A binder for this site on bacterial thioredoxin had to satisfy two kinds of chemistry at once. Helices and strands offered hydrocarbon side chains that could be buried, while the adjoining loops presented amides, carboxylates and backbone groups. Covering such polar groups is costly unless their hydrogen bonds to water are replaced.

The target sequence was: MSTQTITQDNIAQAINADGIVLLDFWASWCMPCRMFGPVFEKSSEAHPEILHGKVNTDEQQELGAVFQIRSIPTLVAFRDGIMVYSQPGALRGADLNSLIEQIQALDMDAIRAEIAQRDQPAAQ

The starting binder, a nanobody, was: EVQLLESGGGEVQPGGSLRLSCAASGFTISTSIMHWYRQAPGKQREWVSTIVLGGIILYASSVKGRFTISRDNAKNTLYLQMSSLRAEDTAVYYCAKSRFSGRNVRNDFYWGQGTLVTVKP

Modelled complex:
């Protein structure tokens, strides 16, 4: 088994990793979530270097609020501790693979520089 | 070089409040993932709170609602406001900066020296 259950108490450690971390926000009553689950699980087997975390929004309501999850399933991606993707919807396997490739191709130095410019104080 | 210097620890009665500070140098905290950890006597170091880039703030379930992490980017300083303190919160509190150095490293940090918080029973 390659997916990991994510809770309020392990989320920070899960996302604080070199490389890509994927989070699937789901609930058992959600039919599209149940259809996406096997896709996500297969991805975790194909990409053992990528942490595939599952966040049960009924059990982790605070994480849903913190990540501003408005509908499920929602897929969130981090790379090197930076959120680089957050979109609702169940991806097909080919689309999930394409997303991973796009995240792997990101220029993280450029992204960090852009974040630094946004976070600078308005006054010197 | 990365340096983290915690301060603000001390003795406090149950239900009391303290504010911890972590002065950072050698890097900019606004572009870093910053954490508070704590270590009680005889226990392993325990995660307390994290502030992630983009404004996501995470708390351990044991401190949520009682502790508030924040930062002052102009002063390059991280804070932990602690309230409703309990005997179980007694620990050395450490400021930490994530280090993404490659090569299968998980939860790798630069650490401060720690500041002792004692909540009297």
């Amino acid at each position: 088994m390659s997916t990991q259950t994510i809770t309020q108490d392990n989320i920070a450690q899960a996302i604080n990793a070199d490389g890509i971390v994927l989070l699937d926000f789901w609930a058992s009553w959600c039919m599209p979530c149940r259809m996406f689950g096997p896709v996500f699980e297969k991805s975790s087997e194909a990409h053992p270097e990528i942490l595939h975390g599952k966040v049960n929004t009924d059990e982790q309501q605070e994480l849903g609020a913190v990540f501003q999850i408005r509908s499920i399933p929602t897929l969130v991606a981090f790379r090197d501790g930076i959120m680089v993707y957050s979109q609702p919807g169940a991806l097909r396997g080919a689309d999930l693979n394409s997303l991973i490739e796009q995240i792997q191709a990101l220029d993280m130095d450029a992204i960090r520089a852009e974040i630094a410019q946004r976070d600078q104080p308005a006054a010197q | 070089e990365v340096q983290l210097l915690e301060s603000g620890g001390g003795e406090v009665q149950p239900g009391g409040s303290l504010r911890l500070s972590c002065a950072a140098s050698g890097f900019t905290i606004s572009t870093s993932i910053m954490h508070w950890y704590r270590q009680a006597p005889g226990k392993q170091r325990e995660w307390v709170s994290t502030i992630v880039l983009g404004g996501i703030i995470l708390y351990a379930s044991s401190v949520k609602g009682r502790f508030t992490i924040s930062r002052d980017n102009a002063k390059n300083t991280l804070y932990l406001q602690m309230s409703s303190l309990r005997a179980e919160d007694t620990a050395v509190y450490y400021c930490a900066k994530s280090r993404f150095s490659g090569r299968n490293v998980r939860n790798d940090f630069y650490w401060g020296q720690g500041t002792l918080v004692t909540v009297k029973p």

Residues were numbered sequentially along each chain, without an antibody numbering scheme. Every structure and binding outcome described here came from computation, not experiment.

In the starting model, the binder's third complementarity-determining loop (CDR3) lay against target Asn16, Ala17 and Asp18. CDR2 met hydrophobic target residues including Ile11, Phe67 and Ile82, CDR1 touched target Gly81 and Ala116, and the framework added contacts of its own. Each round made one replacement in the working design, meaning the best binder predicted up to that point.

In round 1, the predicted strength of binding shrank for the Ser101→Thr variant. The serine, in CDR3, had only grazed target Asp18. Threonine kept the hydroxyl but added a methyl group near the backbone, which may have restricted the loop. The variant could not be placed reliably on the target, so this remained conjecture.

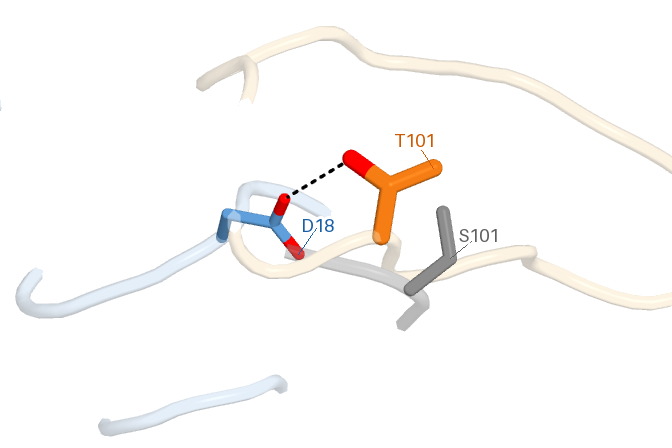
Ser101→Thr near target Asp18, with the old side chain in gray, the new one in orange and the target in blue. Dashes in these pictures mark polar contacts in a single prediction; some don't hold up in repeat predictions, and the text doesn't count them.

Owing to Ser98→Thr in round 2, the modelled complex weakened greatly. This CDR3 serine had formed a hydrogen bond with target Asn16. Threonine could in principle do the same, yet no dependable binding geometry emerged, suggesting that the position had little room for a branched side chain.

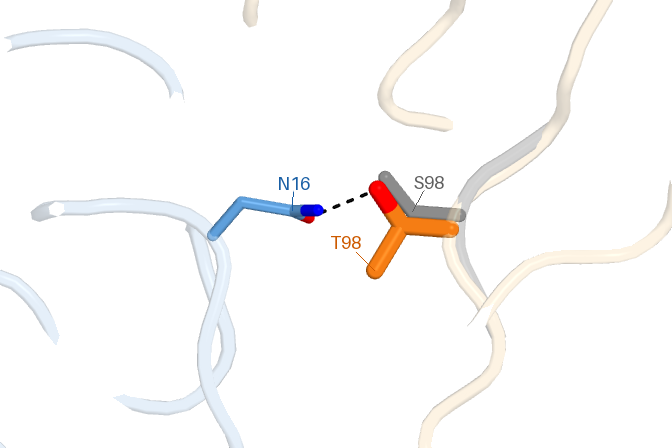
Ser98→Thr beside target Asn16.

The Asn107→Tyr variant of round 3 was also built from the starting design, and it was predicted to be much the weaker binder. In CDR3, Asn107 had rested against target Gln13, hydrogen-bonded to that residue's backbone, and bonded to target Asn16 through both side chain and main chain. The variant's placement was uncertain, but a bulky phenol probably could not reproduce the short reach of the amide.

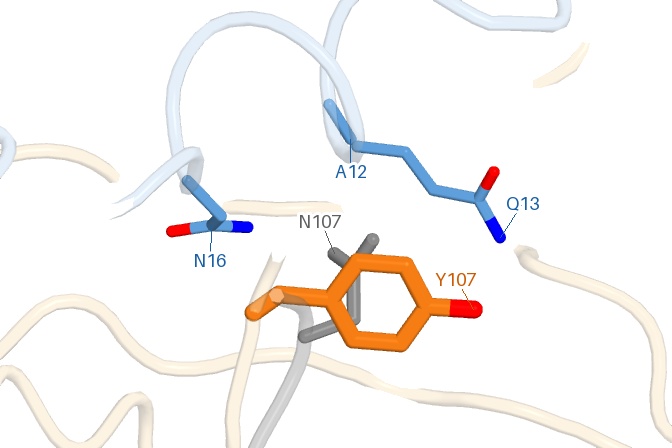
Asn107→Tyr with target Ala12, Gln13 and Asn16.

In round 4, the computed consequence of Ile33→Asn was greatly strengthened binding. The CDR1 isoleucine had simply leaned on target Gly81, whereas asparagine formed a hydrogen bond to its backbone. Glycine leaves its peptide groups accessible, so a polar partner plausibly suited it better than a hydrocarbon cover. The gain came despite a lost contact between binder Thr31 and target Ala116, and the Asn33 variant became the working design.

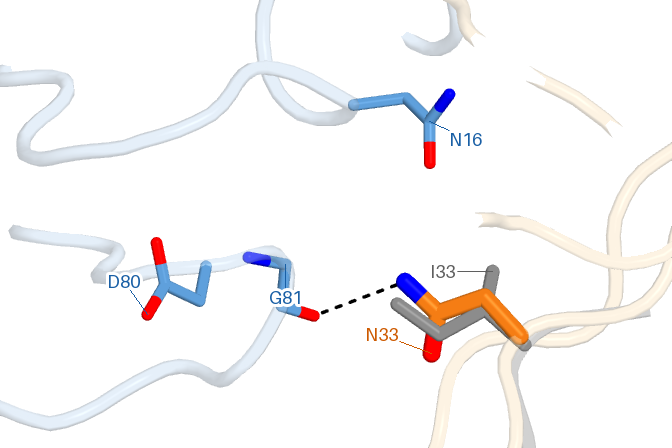
Ile33→Asn with target Asn16, Asp80 and Gly81.

With Gly54→Tyr in place in round 5, the target was predicted to be engaged far worse than by the working design. The CDR2 glycine had made only glancing contact with target Ile115, and the variant had no trustworthy bound arrangement. Glycine takes little space and permits unusual backbone angles, and either property may have mattered.

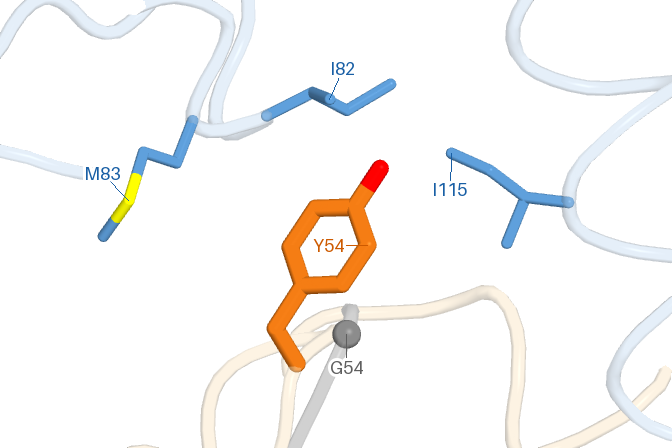
Gly54→Tyr with target Ile82, Met83 and Ile115.

For the Val105→Ile variant of round 6, the expected strength of binding fell sharply. The backbone of this CDR3 valine had hydrogen-bonded to target Asp18, which isoleucine scarcely reached, and binder Asn107 lost its hydrogen bonds to target Asn16. New contacts from binder Asn33, Val52 and Asn73 to target Asn16, Ile15 and Asp119, respectively, did not compensate. One extra carbon seemed enough to shift the loop.

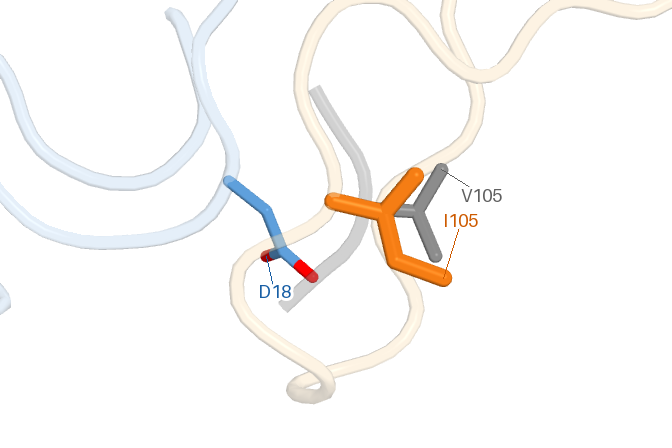
Val105→Ile near target Asp18.

Owing to Ser98→His in round 7, the complex was predicted to weaken severely. The serine hydrogen-bonded to target Asn16 gave way to an imidazole ring, and the binder could no longer be positioned with confidence. Together with the threonine result, this implied that hydrogen-bonding ability was insufficient here unless the side chain was also very small.

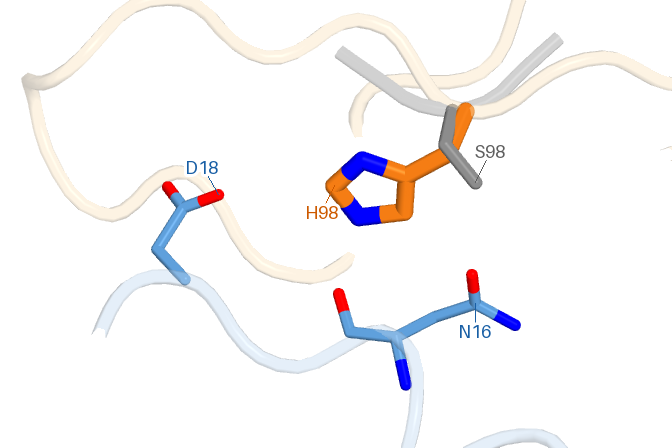
Ser98→His with target Asn16 and Asp18.

In round 8, the Val52→Tyr variant was built from the working design and was computed to be the weaker binder. The CDR2 valine had lightly brushed target Ile15, Phe78 and Gly81. Tyrosine packed against Ile15 and hydrogen-bonded to target Asn16, but binder Ser98 lost its own bond to Asn16, while binder Trp47 and Leu58 lost their packing with target Asp9 and Ala12, respectively. The ring apparently gained its contacts at the expense of others.

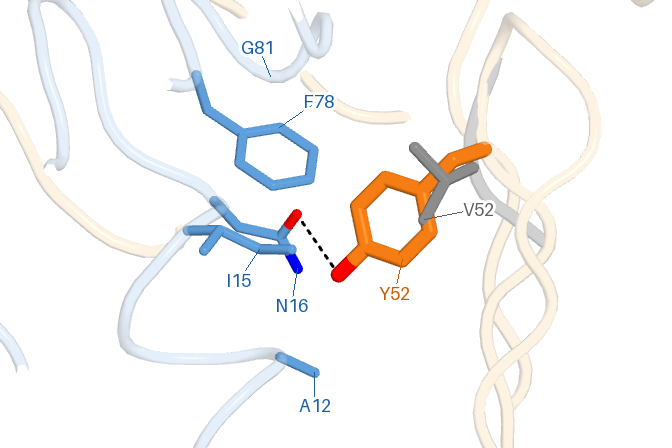
Val52→Tyr with target Ala12, Ile15, Asn16, Phe78 and Gly81.

The predicted consequence of Leu53→Phe in round 9 was weakened binding. At this CDR2 position, both side chains lay against target Ile82 and Ile115, so the contacts did not explain the difference. A flat ring may have fitted the branched target side chains less closely than an aliphatic group did.

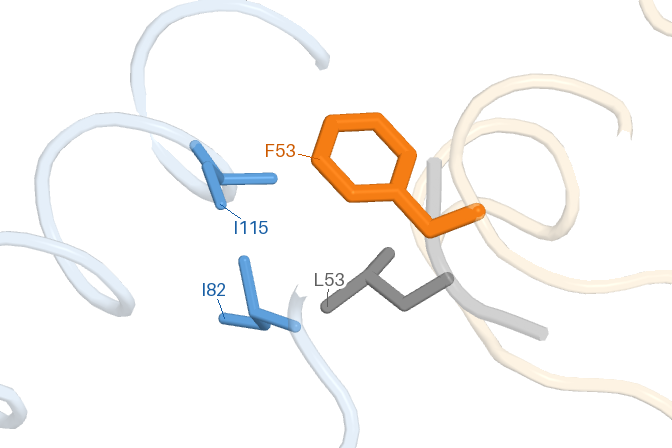
Leu53→Phe with target Ile82 and Ile115.

With Arg103→His in place in round 10, modelled engagement of the target was far poorer than with the working design. The CDR3 arginine had hydrogen-bonded through its backbone to target Asp18, and the variant yielded no reliable complex. Histidine has the same backbone groups, so the cause may have been an altered loop shape or the loss of positive charge near a carboxylate.

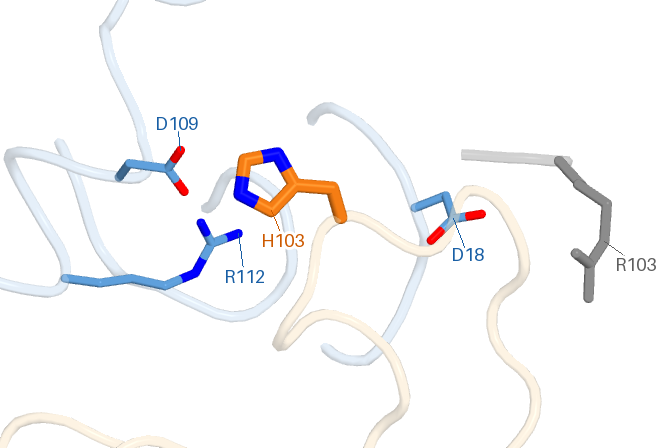
Arg103→His, laid onto the earlier design's pose, with target Asp18, Asp109 and Arg112.

For the Leu58→Tyr variant of round 11, computed binding strength dropped steeply. The CDR2 leucine had nestled against Ile11 and Ala12 on a target helix. Tyrosine was perhaps too long or too polar for that patch, although no convincing arrangement was obtained to show it.

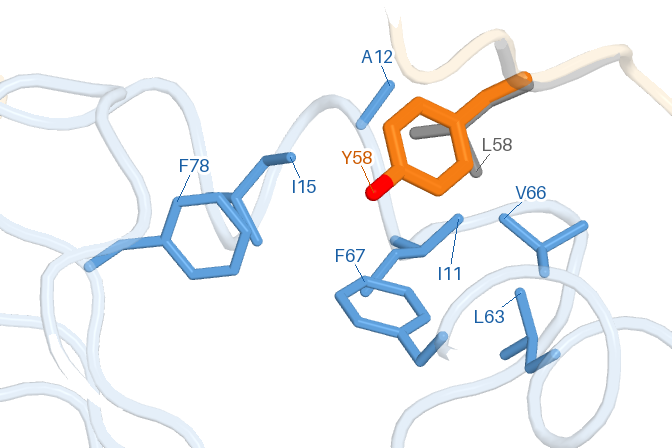
Leu58→Tyr, laid onto the earlier design's pose, with target Ile11, Ala12, Ile15, Leu63, Val66, Phe67 and Phe78.

Owing to Arg106→Asp in round 12, the predicted complex became much weaker. The CDR3 arginine had packed against target Ala17, while the variant's position was left unresolved. Aspartate both shortened the side chain and reversed its charge, so lost packing and repulsion from nearby target Asp18 were each plausible causes.

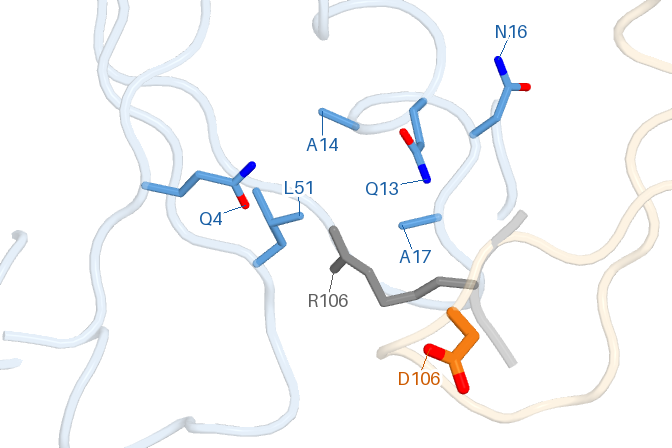
Arg106→Asp with target Gln4, Gln13, Ala14, Asn16, Ala17 and Leu51.

The Val52→Pro variant, built from the working design in round 13, was expected to be by far the weaker binder. Valine's contacts with target Ile15, Phe78 and Gly81 had been marginal, yet proline left no credible docking. Proline removes a backbone hydrogen-bond donor and constrains the chain. Taken with the tyrosine result, this suggested that valine helped to shape CDR2 without crowding the interface.

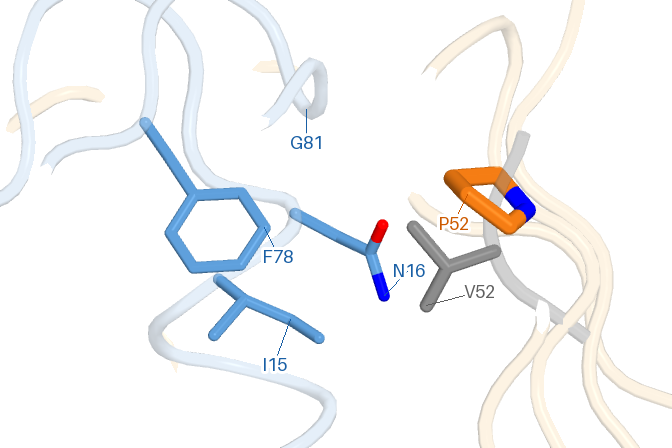
Val52→Pro with target Ile15, Asn16, Phe78 and Gly81.

In round 14, the modelled consequence of Asn104→His was greatly weakened binding. This CDR3 position kept its backbone hydrogen bond to target Asp18, but binder Val105 lost its own, and binder Asn107 lost its bonds to the backbones of target Gln13 and Asn16. Although binder Asn33 gained a bond to Asn16 and binder Phe100 gained packing against Asp18, the ring appeared to have disturbed the following stretch of loop.

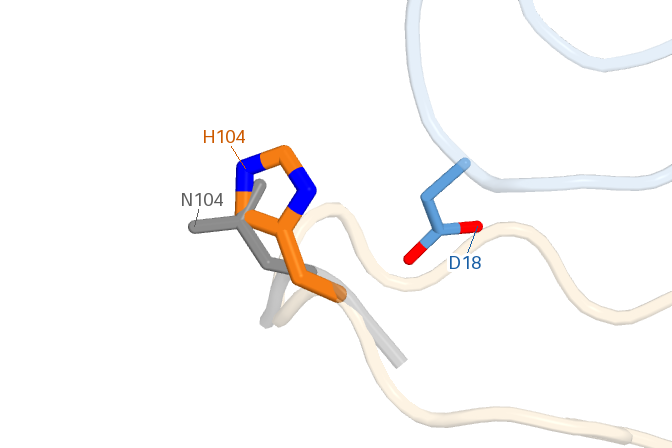
Asn104→His near target Asp18.

With Phe100→Tyr in place in round 15, the target was predicted to be held far less well than by the working design. The CDR3 phenylalanine had spanned target Asn16, Ala17, Asp80 and Gly81. Tyrosine hydrogen-bonded to Asn16 and reached target Asp18 but gave up Ala17 and Gly81. Elsewhere in the binder, Thr31, Asn33 and Val52 gained contacts, while Trp47 left target Asp9, and Val105 and Asn107 lost backbone bonds to Asp18 and Asn16, respectively. Accommodating the hydroxyl probably changed how the binder sat.

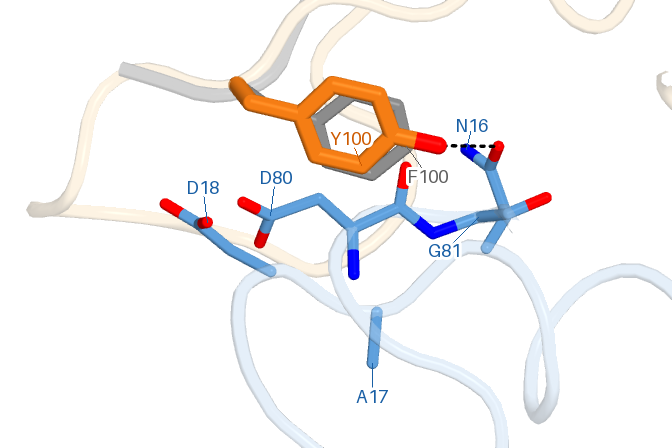
Phe100→Tyr with target Asn16, Ala17, Asp18, Asp80 and Gly81.

For the Gly54→Trp variant of round 16, predicted binding strength declined greatly. Tryptophan packed against target Ile115, which glycine had hardly touched, and binder Phe100 gained contact with target Asp18. However, binder Asn107 lost its hydrogen bond to the backbone of target Gln13. Since tyrosine had also fared badly, this part of CDR2 seemed ill suited to a large ring.

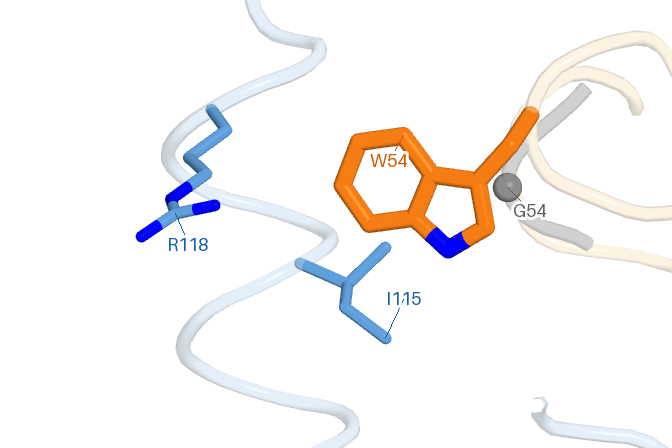
Gly54→Trp with target Ile115 and Arg118.

Owing to Leu53→Ile in round 17, the modelled complex strengthened, and the variant became the working design. Isoleucine kept the same target partners, Ile82 and Ile115. In CDR1, Thr31 regained target Ala116, and Asn33 added a hydrogen bond to target Asn16 and packing against target Gly81. Meanwhile, binder Asn107 and Phe109 lost their contacts with Asn16. Given the result with phenylalanine, shape seemed to matter more than bulk, and branching nearer the backbone may have let CDR1 settle closer.

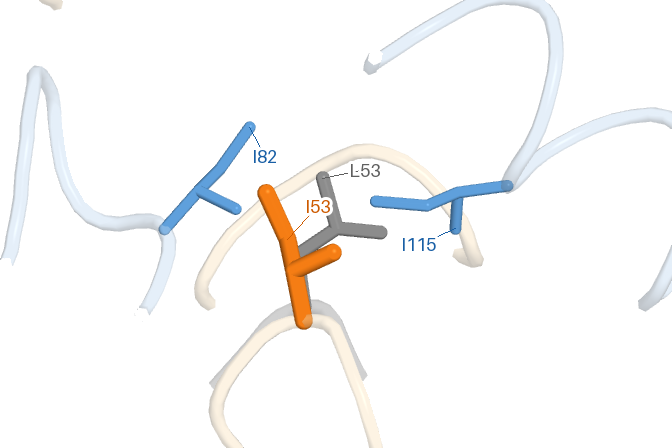
Leu53→Ile with target Ile82 and Ile115.

The best design overall carried Ile33→Asn + Leu53→Ile. It was predicted to bind far better than the starting nanobody, and its interface was modelled with confidence.

Its sequence was: EVQLLESGGGEVQPGGSLRLSCAASGFTISTSNMHWYRQAPGKQREWVSTIVIGGIILYASSVKGRFTISRDNAKNTLYLQMSSLRAEDTAVYYCAKSRFSGRNVRNDFYWGQGTLVTVKP

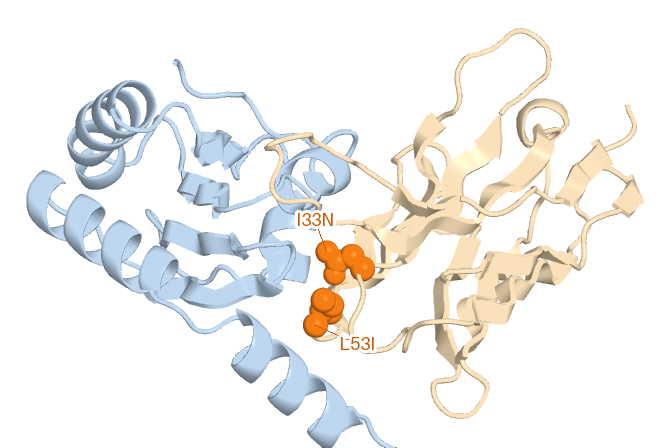
The whole final complex, with the target in pale blue, the binder in pale orange and the side chains from Ile33→Asn + Leu53→Ile as orange spheres.

The predictions favored a binder that met the target's loops with compact polar groups. Binder Asn33 served the backbone of target Gly81 and joined binder Ser98 at target Asn16, while binder Asn107 bonded to the helical backbone at target Gln13. The main chain of binder residues 101 to 104, helped by the Ser101 hydroxyl, held target Asp18, with the plain ring of Phe100 and the long side chain of Arg106 packed alongside. On the hydrophobic surfaces, the predictions favored aliphatic side chains, with binder Ile53 against target Ile82 and Ile115 and binder Leu58 against target Ile11 and Ala12. Binder Trp47, Ile56, Tyr59 and Ser61 also carried contacts, as did Lys64 in a salt bridge with target Glu62, but these were never varied.

The predictions disfavored aromatic rings at binder positions 52, 53, 54 and 58, proline at 52, and every replacement tried in CDR3, even conservative ones. An added local contact often came with a weaker predicted complex. What they favored was matching the target's polarity and shape without adding bulk, while leaving the CDR3 sequence around target Asp18 intact.